Client: My target is a CBS domain-containing protein from Actinomycetota, possibly just one domain of it. The site is a mostly helical surface with adjoining loops.

Target sequence: MPLVSDVMTRSLLTISAEAKLGEAAQRMEERGVGAVVVLEGERVAAILTERDVLKAVAAGQDGSALITDWMTRHPDTIEPTDTTDHAAALMIHGGFRHLPVVEEGRVVGILSIRDLMRVALEDRAPRGV

Starting nanobody: QVQLQESGGGLVQPGGSLRLSCAASGFTVRTSHMSWVRQAPGEGREWVSSILGDSGDIYYADSVKGRFTIARDNVKNTLYLLMDSLKSDDTAVYYCARLEFPPFGVSWGQGTQVTVSS

Backbone model:
């Protein structure tokens, strides 16, 4: 099984804590990603996902809502030297769809469960059939 | 003994639809992490869709999102892939898979051919 560092997206989408939901949703849509990371310095402070945006809309909010009201503070993280098996298990059993990847306190990437399923299955599919 | 048997493949025109089936034995589809993977001639394998066991969470590859639907029938112990708006790029052998972890393991079917050609 590949390491987290072999699968993670290194060019992650980040956003200011002062941003609004509309900006966050637009940037996620433009990049084709389901999550943005909120930083304090180099440290992961929070994560905001498409699911969080949906929850806000369901609660009657619009694009002017603050992301700080809907983001998840202190998200679970994983290290680049962890295995993708461990990352998949954590995300599936924990119900997370995205994990920031942190090395020595600094964010270095992000994983999505779709990317993990893709890699795990593509590496193990029967060859030449 | 775990067994997976795909069926429902065939020749279809662009824009057409097919439903693939994966009959399972030796385990319960509803509580298993199930997936579809495809392989086009001369290309690598491409993950298509998954449905997670107890949660029922569903995931699609970007290439098929909005066109394909994964589903399961707990009475028949069968996994389905409903494919709409088929394109020539969808031509491939489609495999059903059961994922286990931990430890990680995959059980595969033999595959069913889908050919999209005018």
């Amino acid at each position: 099984m590949p390491l987290v560092s072999d699968v993670m997206t290194r060019s992650l989408l980040t956003i200011s804590a002062e941003a609004k939901l509309g900006e966050a949703a637009q940037r996620m849509e433009e990049r084709g990603v389901g999550a943005v990371v909120v930083l304090e310095g180099e440290r992961v402070a929070a994560i905001l996902t498409e699911r969080d945006v949906l929850k806000a809309v369901a609660a009657g909010q619009d694009g002017s809502a603050l992301i700080t009201d809907w983001m998840t503070r202190h998200p679970d993280t994983i290290e680049p030297t962890d295995t993708t098996d461990h990352a998949a298990a954590l995300m599936i059993h924990g119900g997370f769809r995205h994990l920031p990847v942190v090395e020595e306190g600094r964010v270095v990437g992000i994983l999505s469960i779709r990317d993990l399923m893709r890699v795990a299955l593509e590496d193990r599919a029967p060859r030449g059939v | 003994q775990v067994q997976l048997q795909e069926s429902g493949g065939g020749l279809v025109q662009p824009g057409g639809s097919l439903r693939l089936s994966c009959a399972a034995s030796g385990f319960t589809v509803r509580t298993s992490h199930m997936s579809w993977v495809r392989q086009a001639p001369g290309e690598g394998r491409e993950w298509v869709s998954s449905i997670l066991g107890d949660s029922g969470d569903i995931y699609y590859a970007d290439s098929v999102k909005g066109r394909f639907t994964i589903a399961r029938d707990n009475v028949k112990n069968t996994l389905y892939l409903l494919m709409d708006s088929l394109k020539s790029d969808d031509t491939a052998v489609y495999y059903c898979a059961r994922l286990e972890f931990p430890p990680f393991g995959v059980s595969w079917g033999q595959g069913t051919q889908v050919t999209v050609s005018s």

Consultant: None of these binders has been made or assayed, so structures and outcomes alike are predictions. Numbering is sequential along each chain, not by an antibody scheme.

Client: The starting nanobody, our baseline, has no reliable pose to read contacts from. Is Y59W+F101Y+F104Y, in CDR2 and CDR3, better, worse or the same?

Consultant: About the same, as predicted, so the baseline stays. Exchanging these aromatics for others leaves the pose unresolved.

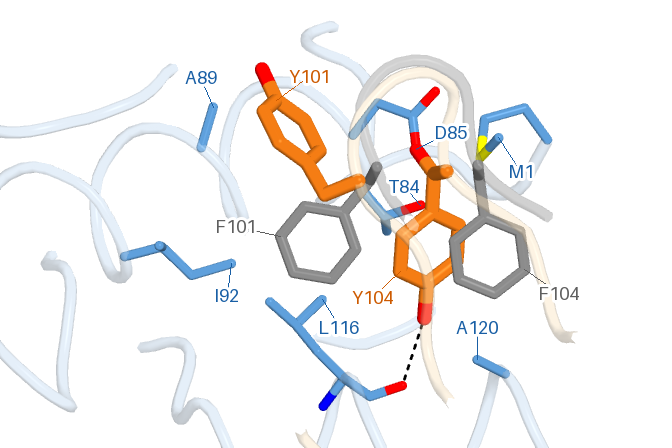
F104Y and F101Y near target Met1, Thr84, Asp85, Ala89, Ile92, Leu116 and Ala120, with old side chains gray, new ones orange and target residues blue. Here and below, any dashes link polar atoms that lie close in one sampled model; the description keeps to bonds found in a majority of the models.

Client: Suppose Y59Q replaces that CDR2 tyrosine, whose partners are still unknown. What happens to binding?

Consultant: It is predicted to weaken. The ring may matter, but there is no trustworthy pose to show why.

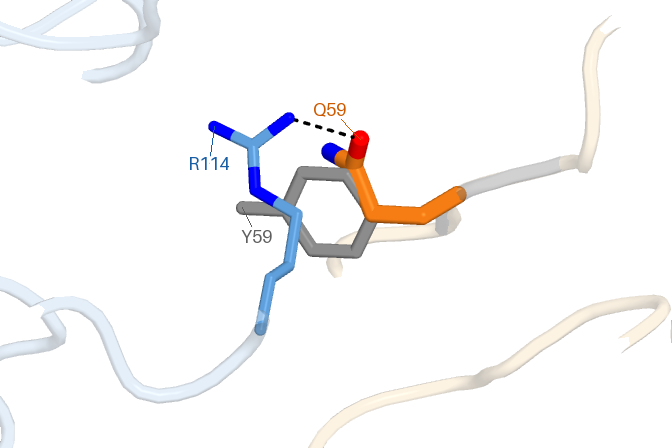
Y59Q near target Arg114, with the old binder laid onto the new pose.

Client: Is binding lower or higher after P103S, at a CDR3 proline with no known contacts?

Consultant: Higher in the prediction, making this the baseline. A credible pose emerges, though the serine has no lasting contact. Removing proline may let the loop settle differently.

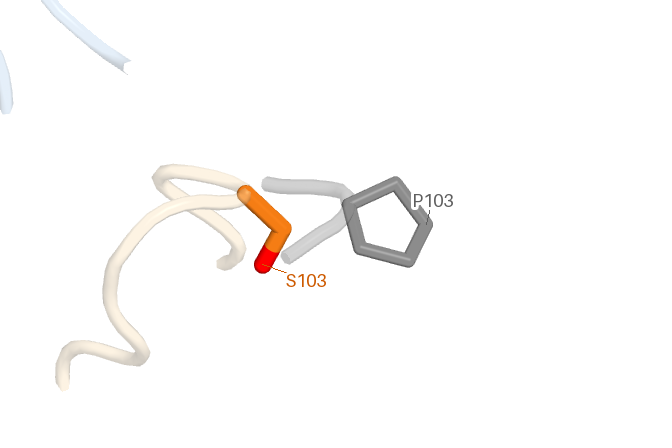
P103S, with no target residue close enough to draw.

Client: Binder Asp57 forms salt bridges with target Arg51 and Arg97. Binder Tyr59 hydrogen-bonds to that Arg97 and lies against target Ile113, Arg114 and Met117, while binder Pro102 meets target Asp85 and Ala89. D57S+Y59N+P102S: gain, loss or wash?

Consultant: A large predicted loss, with no dependable pose. Charge pairing and packing probably both suffer, but no single mutation can be blamed.

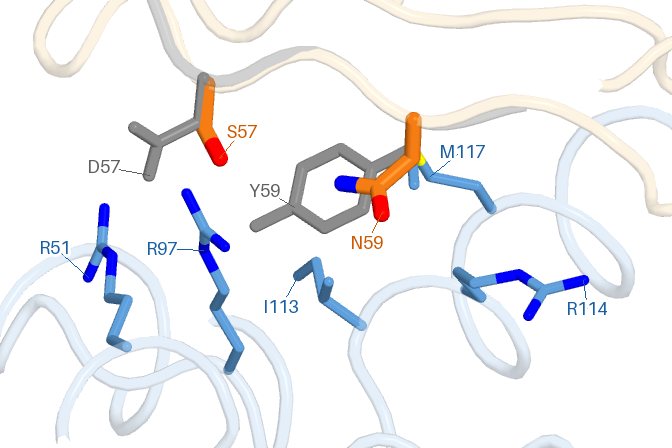
Y59N and D57S laid onto the earlier pose, beside target Arg51, Arg97, Ile113, Arg114 and Met117.

Client: His33 in CDR1 only grazes target Ile92. Is H33N better, worse or the same?

Consultant: Predicted to be better, and it carries forward. The asparagine has no stable partner, but binder Ser55 gains a hydrogen bond to target Arg97, and binder Phe101 reaches target Leu116. Some packing on Arg97 goes. The benefit seems indirect.

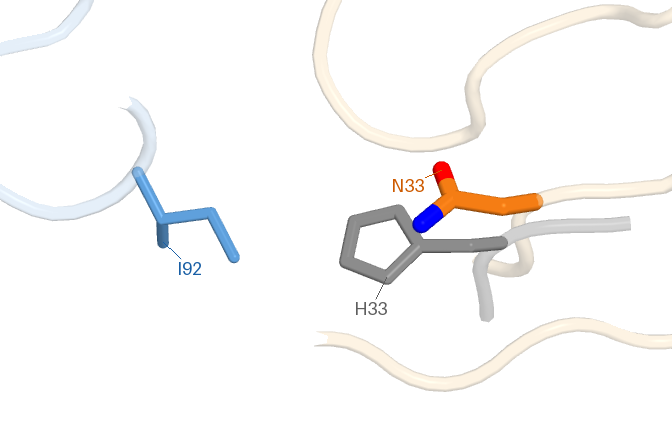
H33N beside target Ile92.

Client: Binder Phe104 covers target Met1, Thr84, Asp85, Ala88, Leu116 and Ala120. What would F104V do?

Consultant: Binding is expected to weaken. Of those partners, valine keeps only Asp85, and binder Ser55, Phe101 and Pro102 also lose contacts. A short, beta-branched side chain may fit this loop poorly.

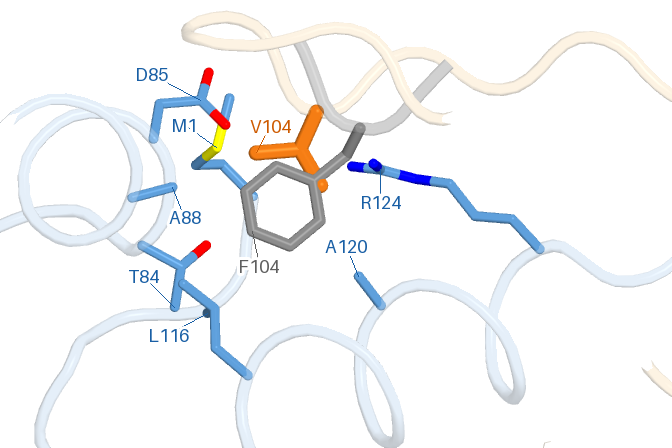
F104V with target Met1, Thr84, Asp85, Ala88, Leu116, Ala120 and Arg124.

Client: Binder Phe101 nestles among target Ala88, Ile92, Ile113, Leu116 and Met117. Is binding lower or higher after F101V?

Consultant: Lower, as modelled. Valine reaches only Ile92, and binder Arg45 lets go of target Asp123. Valine is probably too small for this hydrophobic patch.

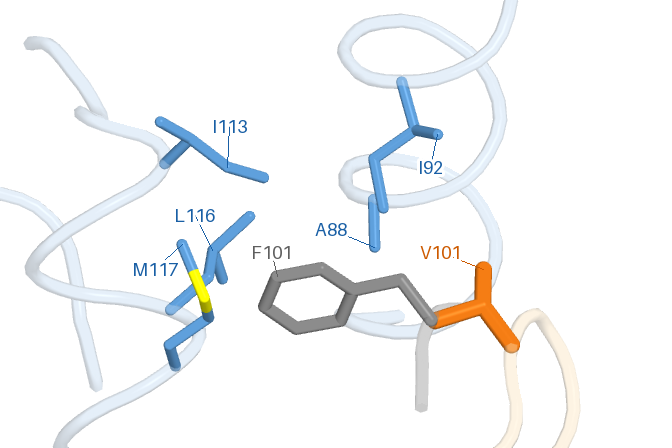
F101V among target Ala88, Ile92, Ile113, Leu116 and Met117.

Client: Ser50 in CDR2 rests against target Met117. Quick check on S50V: gain, loss or wash?

Consultant: A predicted loss. That contact survives, but target Arg114 loses its backbone hydrogen bond with binder Tyr60 and its salt bridge with binder Asp62. The extra bulk may shift the neighboring framework.

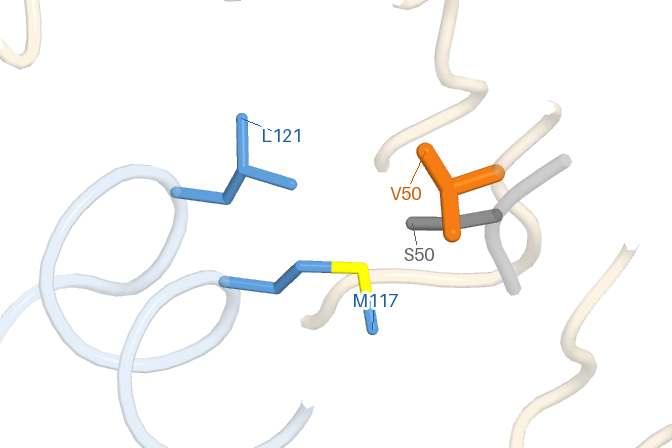
S50V beside target Met117 and Leu121.

Client: Back to binder Phe101 in its hydrophobic patch. How does F101R compare with the baseline?

Consultant: Far worse in the prediction, and the pose becomes uncertain. Arginine is long, but burying its charge among nonpolar side chains is probably costly.

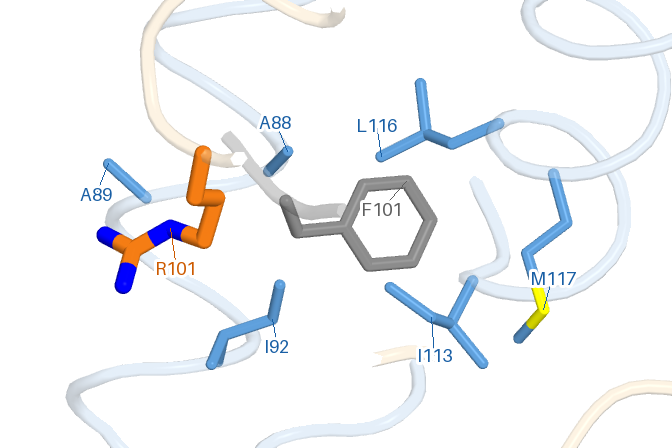
F101R among target Ala88, Ala89, Ile92, Ile113, Leu116 and Met117.

Client: Ser55 in CDR2 hydrogen-bonds to target Arg97. Suppose we introduce S55D?

Consultant: Predicted binding improves, and this mutant becomes the baseline. The hydrogen bond turns into a salt bridge, so matching arginine's positive charge is the likely reason. Binder Leu52 also takes over from Phe101 against target Met117.

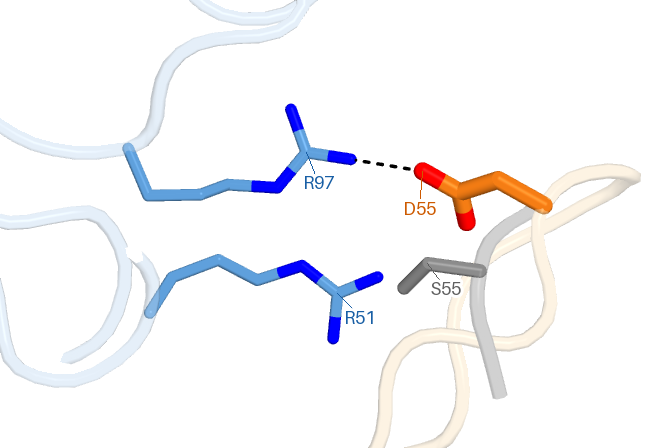
S55D beside target Arg51 and Arg97.

Client: Binder Tyr59 still touches target Arg97, Ile113, Arg114 and Met117, binder Phe101 sits in its patch, and Val106 in CDR3 meets target Leu121. Lower or higher after Y59W+F101I+V106Y?

Consultant: Computed binding is much lower, with no reliable pose. Reshaping these packing residues together may spoil the fit, though their effects can't be separated.

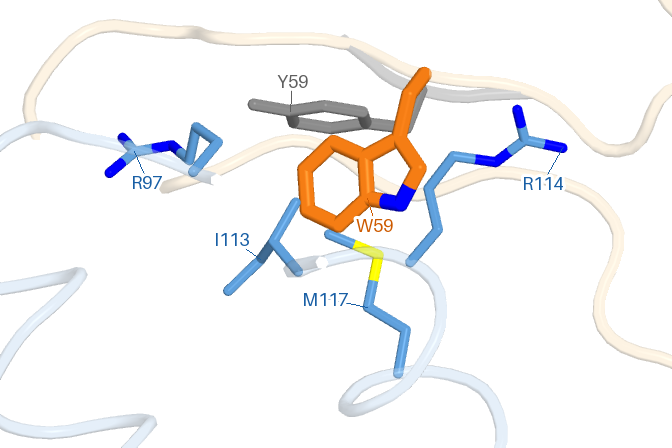
Y59W laid onto the earlier pose, near target Arg97, Ile113, Arg114 and Met117.

Client: S50L changes the binder serine beside target Met117. Gain, loss or wash?

Consultant: A modelled loss. Leucine keeps that contact, but binder Trp47 comes away from target Met117 and Leu121, which suggests crowding.

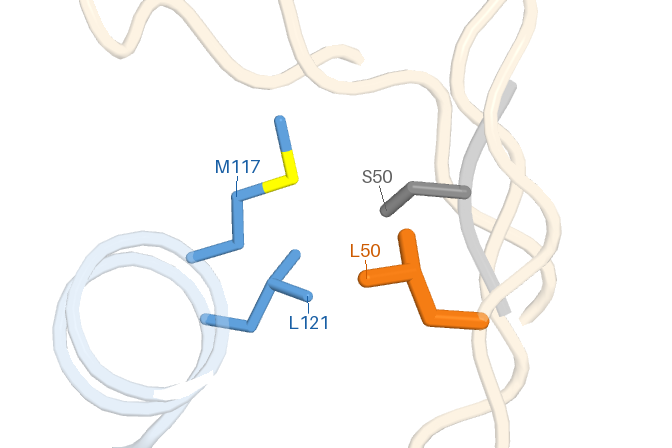
S50L beside target Met117 and Leu121.

Client: And is the polar S50N, against the same methionine, better, worse or the same?

Consultant: Predicted to be far worse, without a convincing pose. Valine, leucine and asparagine are all larger than serine, so space looks limited, and burying an amide may cost more still.

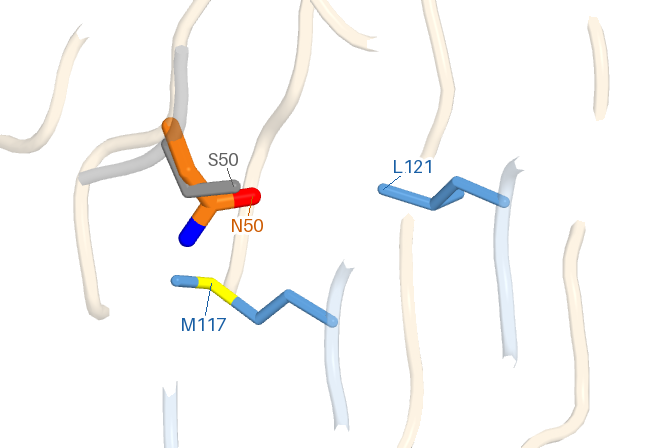
S50N beside target Met117 and Leu121.

Client: Ser35 in CDR1 brushes target Leu121, Leu99 in CDR3 lies against target Met117, Ala120 and Leu121, and binder Ser103 skims target Met1. What would S35D+L99R+S103T do?

Consultant: Binding is expected to weaken sharply, and no clear pose remains. Charges facing a nonpolar surface are a plausible cause, though no mutation is isolated.

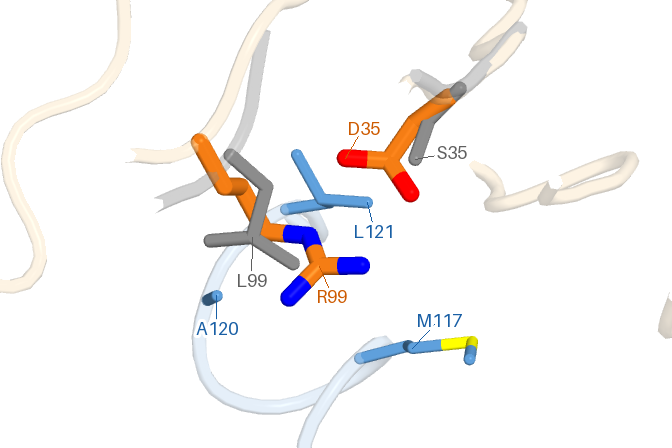
L99R and S35D laid onto the earlier pose, near target Met117, Ala120 and Leu121.

Client: Binder Asp55 pairs with target Arg97. Is binding lower or higher after D55Q?

Consultant: Lower, by prediction. Glutamine loses the salt bridge and only grazes target Arg51. Both it and serine trail aspartate, which points to the negative charge.

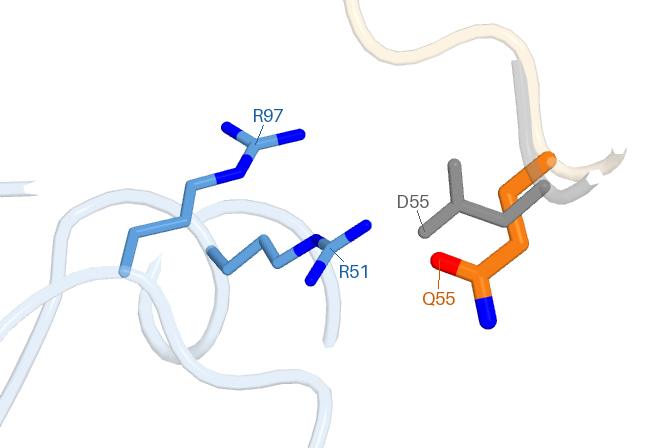
D55Q beside target Arg51 and Arg97.

Client: Ile58 in CDR2 has no consistent target contact. I58T: gain, loss or wash?

Consultant: A predicted wash, so the baseline keeps isoleucine. Threonine finds no partner either, which may be why, although binder Asp55 adds a salt bridge to target Arg51.

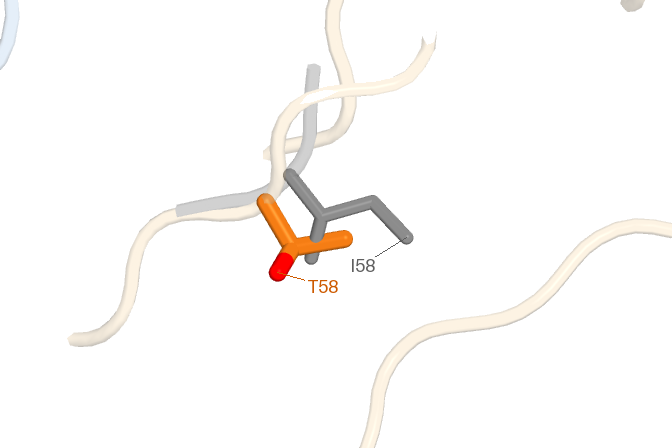
I58T, with no target residue close enough to draw.

Client: Asp54 in CDR2 and Gly105 in CDR3 lack stable contacts, while binder Phe104 spans target Met1, Thr84, Asp85, Ala88, Leu116, Val119 and Ala120. Is D54G+F104L+G105D better, worse or the same?

Consultant: Better in the prediction, and all three are kept. Leucine touches only target Thr84, and the other two still lack partners. Binder Asp55 gains a salt bridge to target Arg51, binder Phe101 trades target Leu116 for Met117, and binder Trp47 loses target Met117 and Leu121. These contacts don't clearly explain the gain, and no one mutation earns the credit.

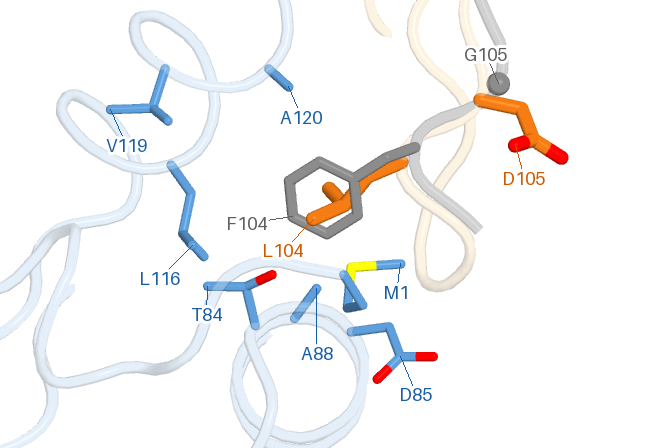
F104L and G105D with target Met1, Thr84, Asp85, Ala88, Leu116, Val119 and Ala120.

Client: Which design comes out best overall?

Consultant: The one carrying H33N+D54G+S55D+P103S+F104L+G105D. It is predicted to bind far better than the start, with moderate confidence in its interface.

Final sequence: QVQLQESGGGLVQPGGSLRLSCAASGFTVRTSNMSWVRQAPGEGREWVSSILGGDGDIYYADSVKGRFTIARDNVKNTLYLLMDSLKSDDTAVYYCARLEFPSLDVSWGQGTQVTVSS

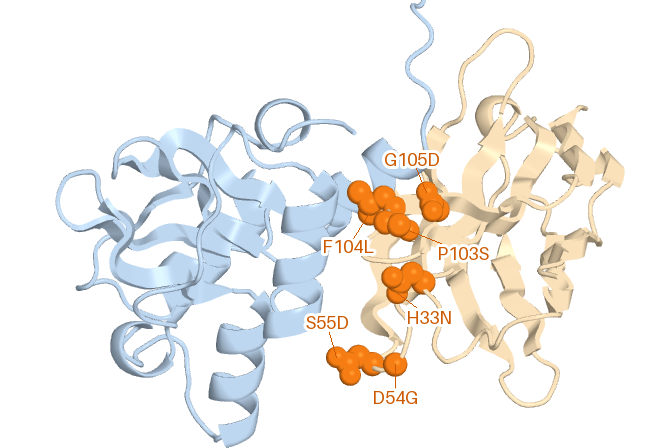
The final complex, with the target pale blue, the binder pale orange and side chains that differ from the start as orange spheres.

Client: So what does this target want from a binder?

Consultant: The predictions favor acidic residues facing its arginines: binder Asp55 and Asp57 for target Arg51 and Arg97, and binder Asp62 for target Arg114.

They also favor nonpolar cover for its helices. Binder Phe101 lays a ring against target Ala88, Ile92, Ile113 and Met117, with binder Pro102 alongside. Binder Leu52 and Tyr59 share target Ile113 and Met117, and binder Leu99 meets target Met117 and Ala120. Binder Val37, Val106 and Trp108 surround target Leu121, while binder Trp47 lies along target Arg114, Arg118 and Glu122.

In the binder, they prefer a small serine at 50, asparagine over histidine at 33, and serine over proline at 103. Leucine at 104 is supported only with its companion mutations. They argue against enlarging 50, neutralizing 55, glutamine at 59, valine at 101 or 104, and placing charge against the hydrophobic patch.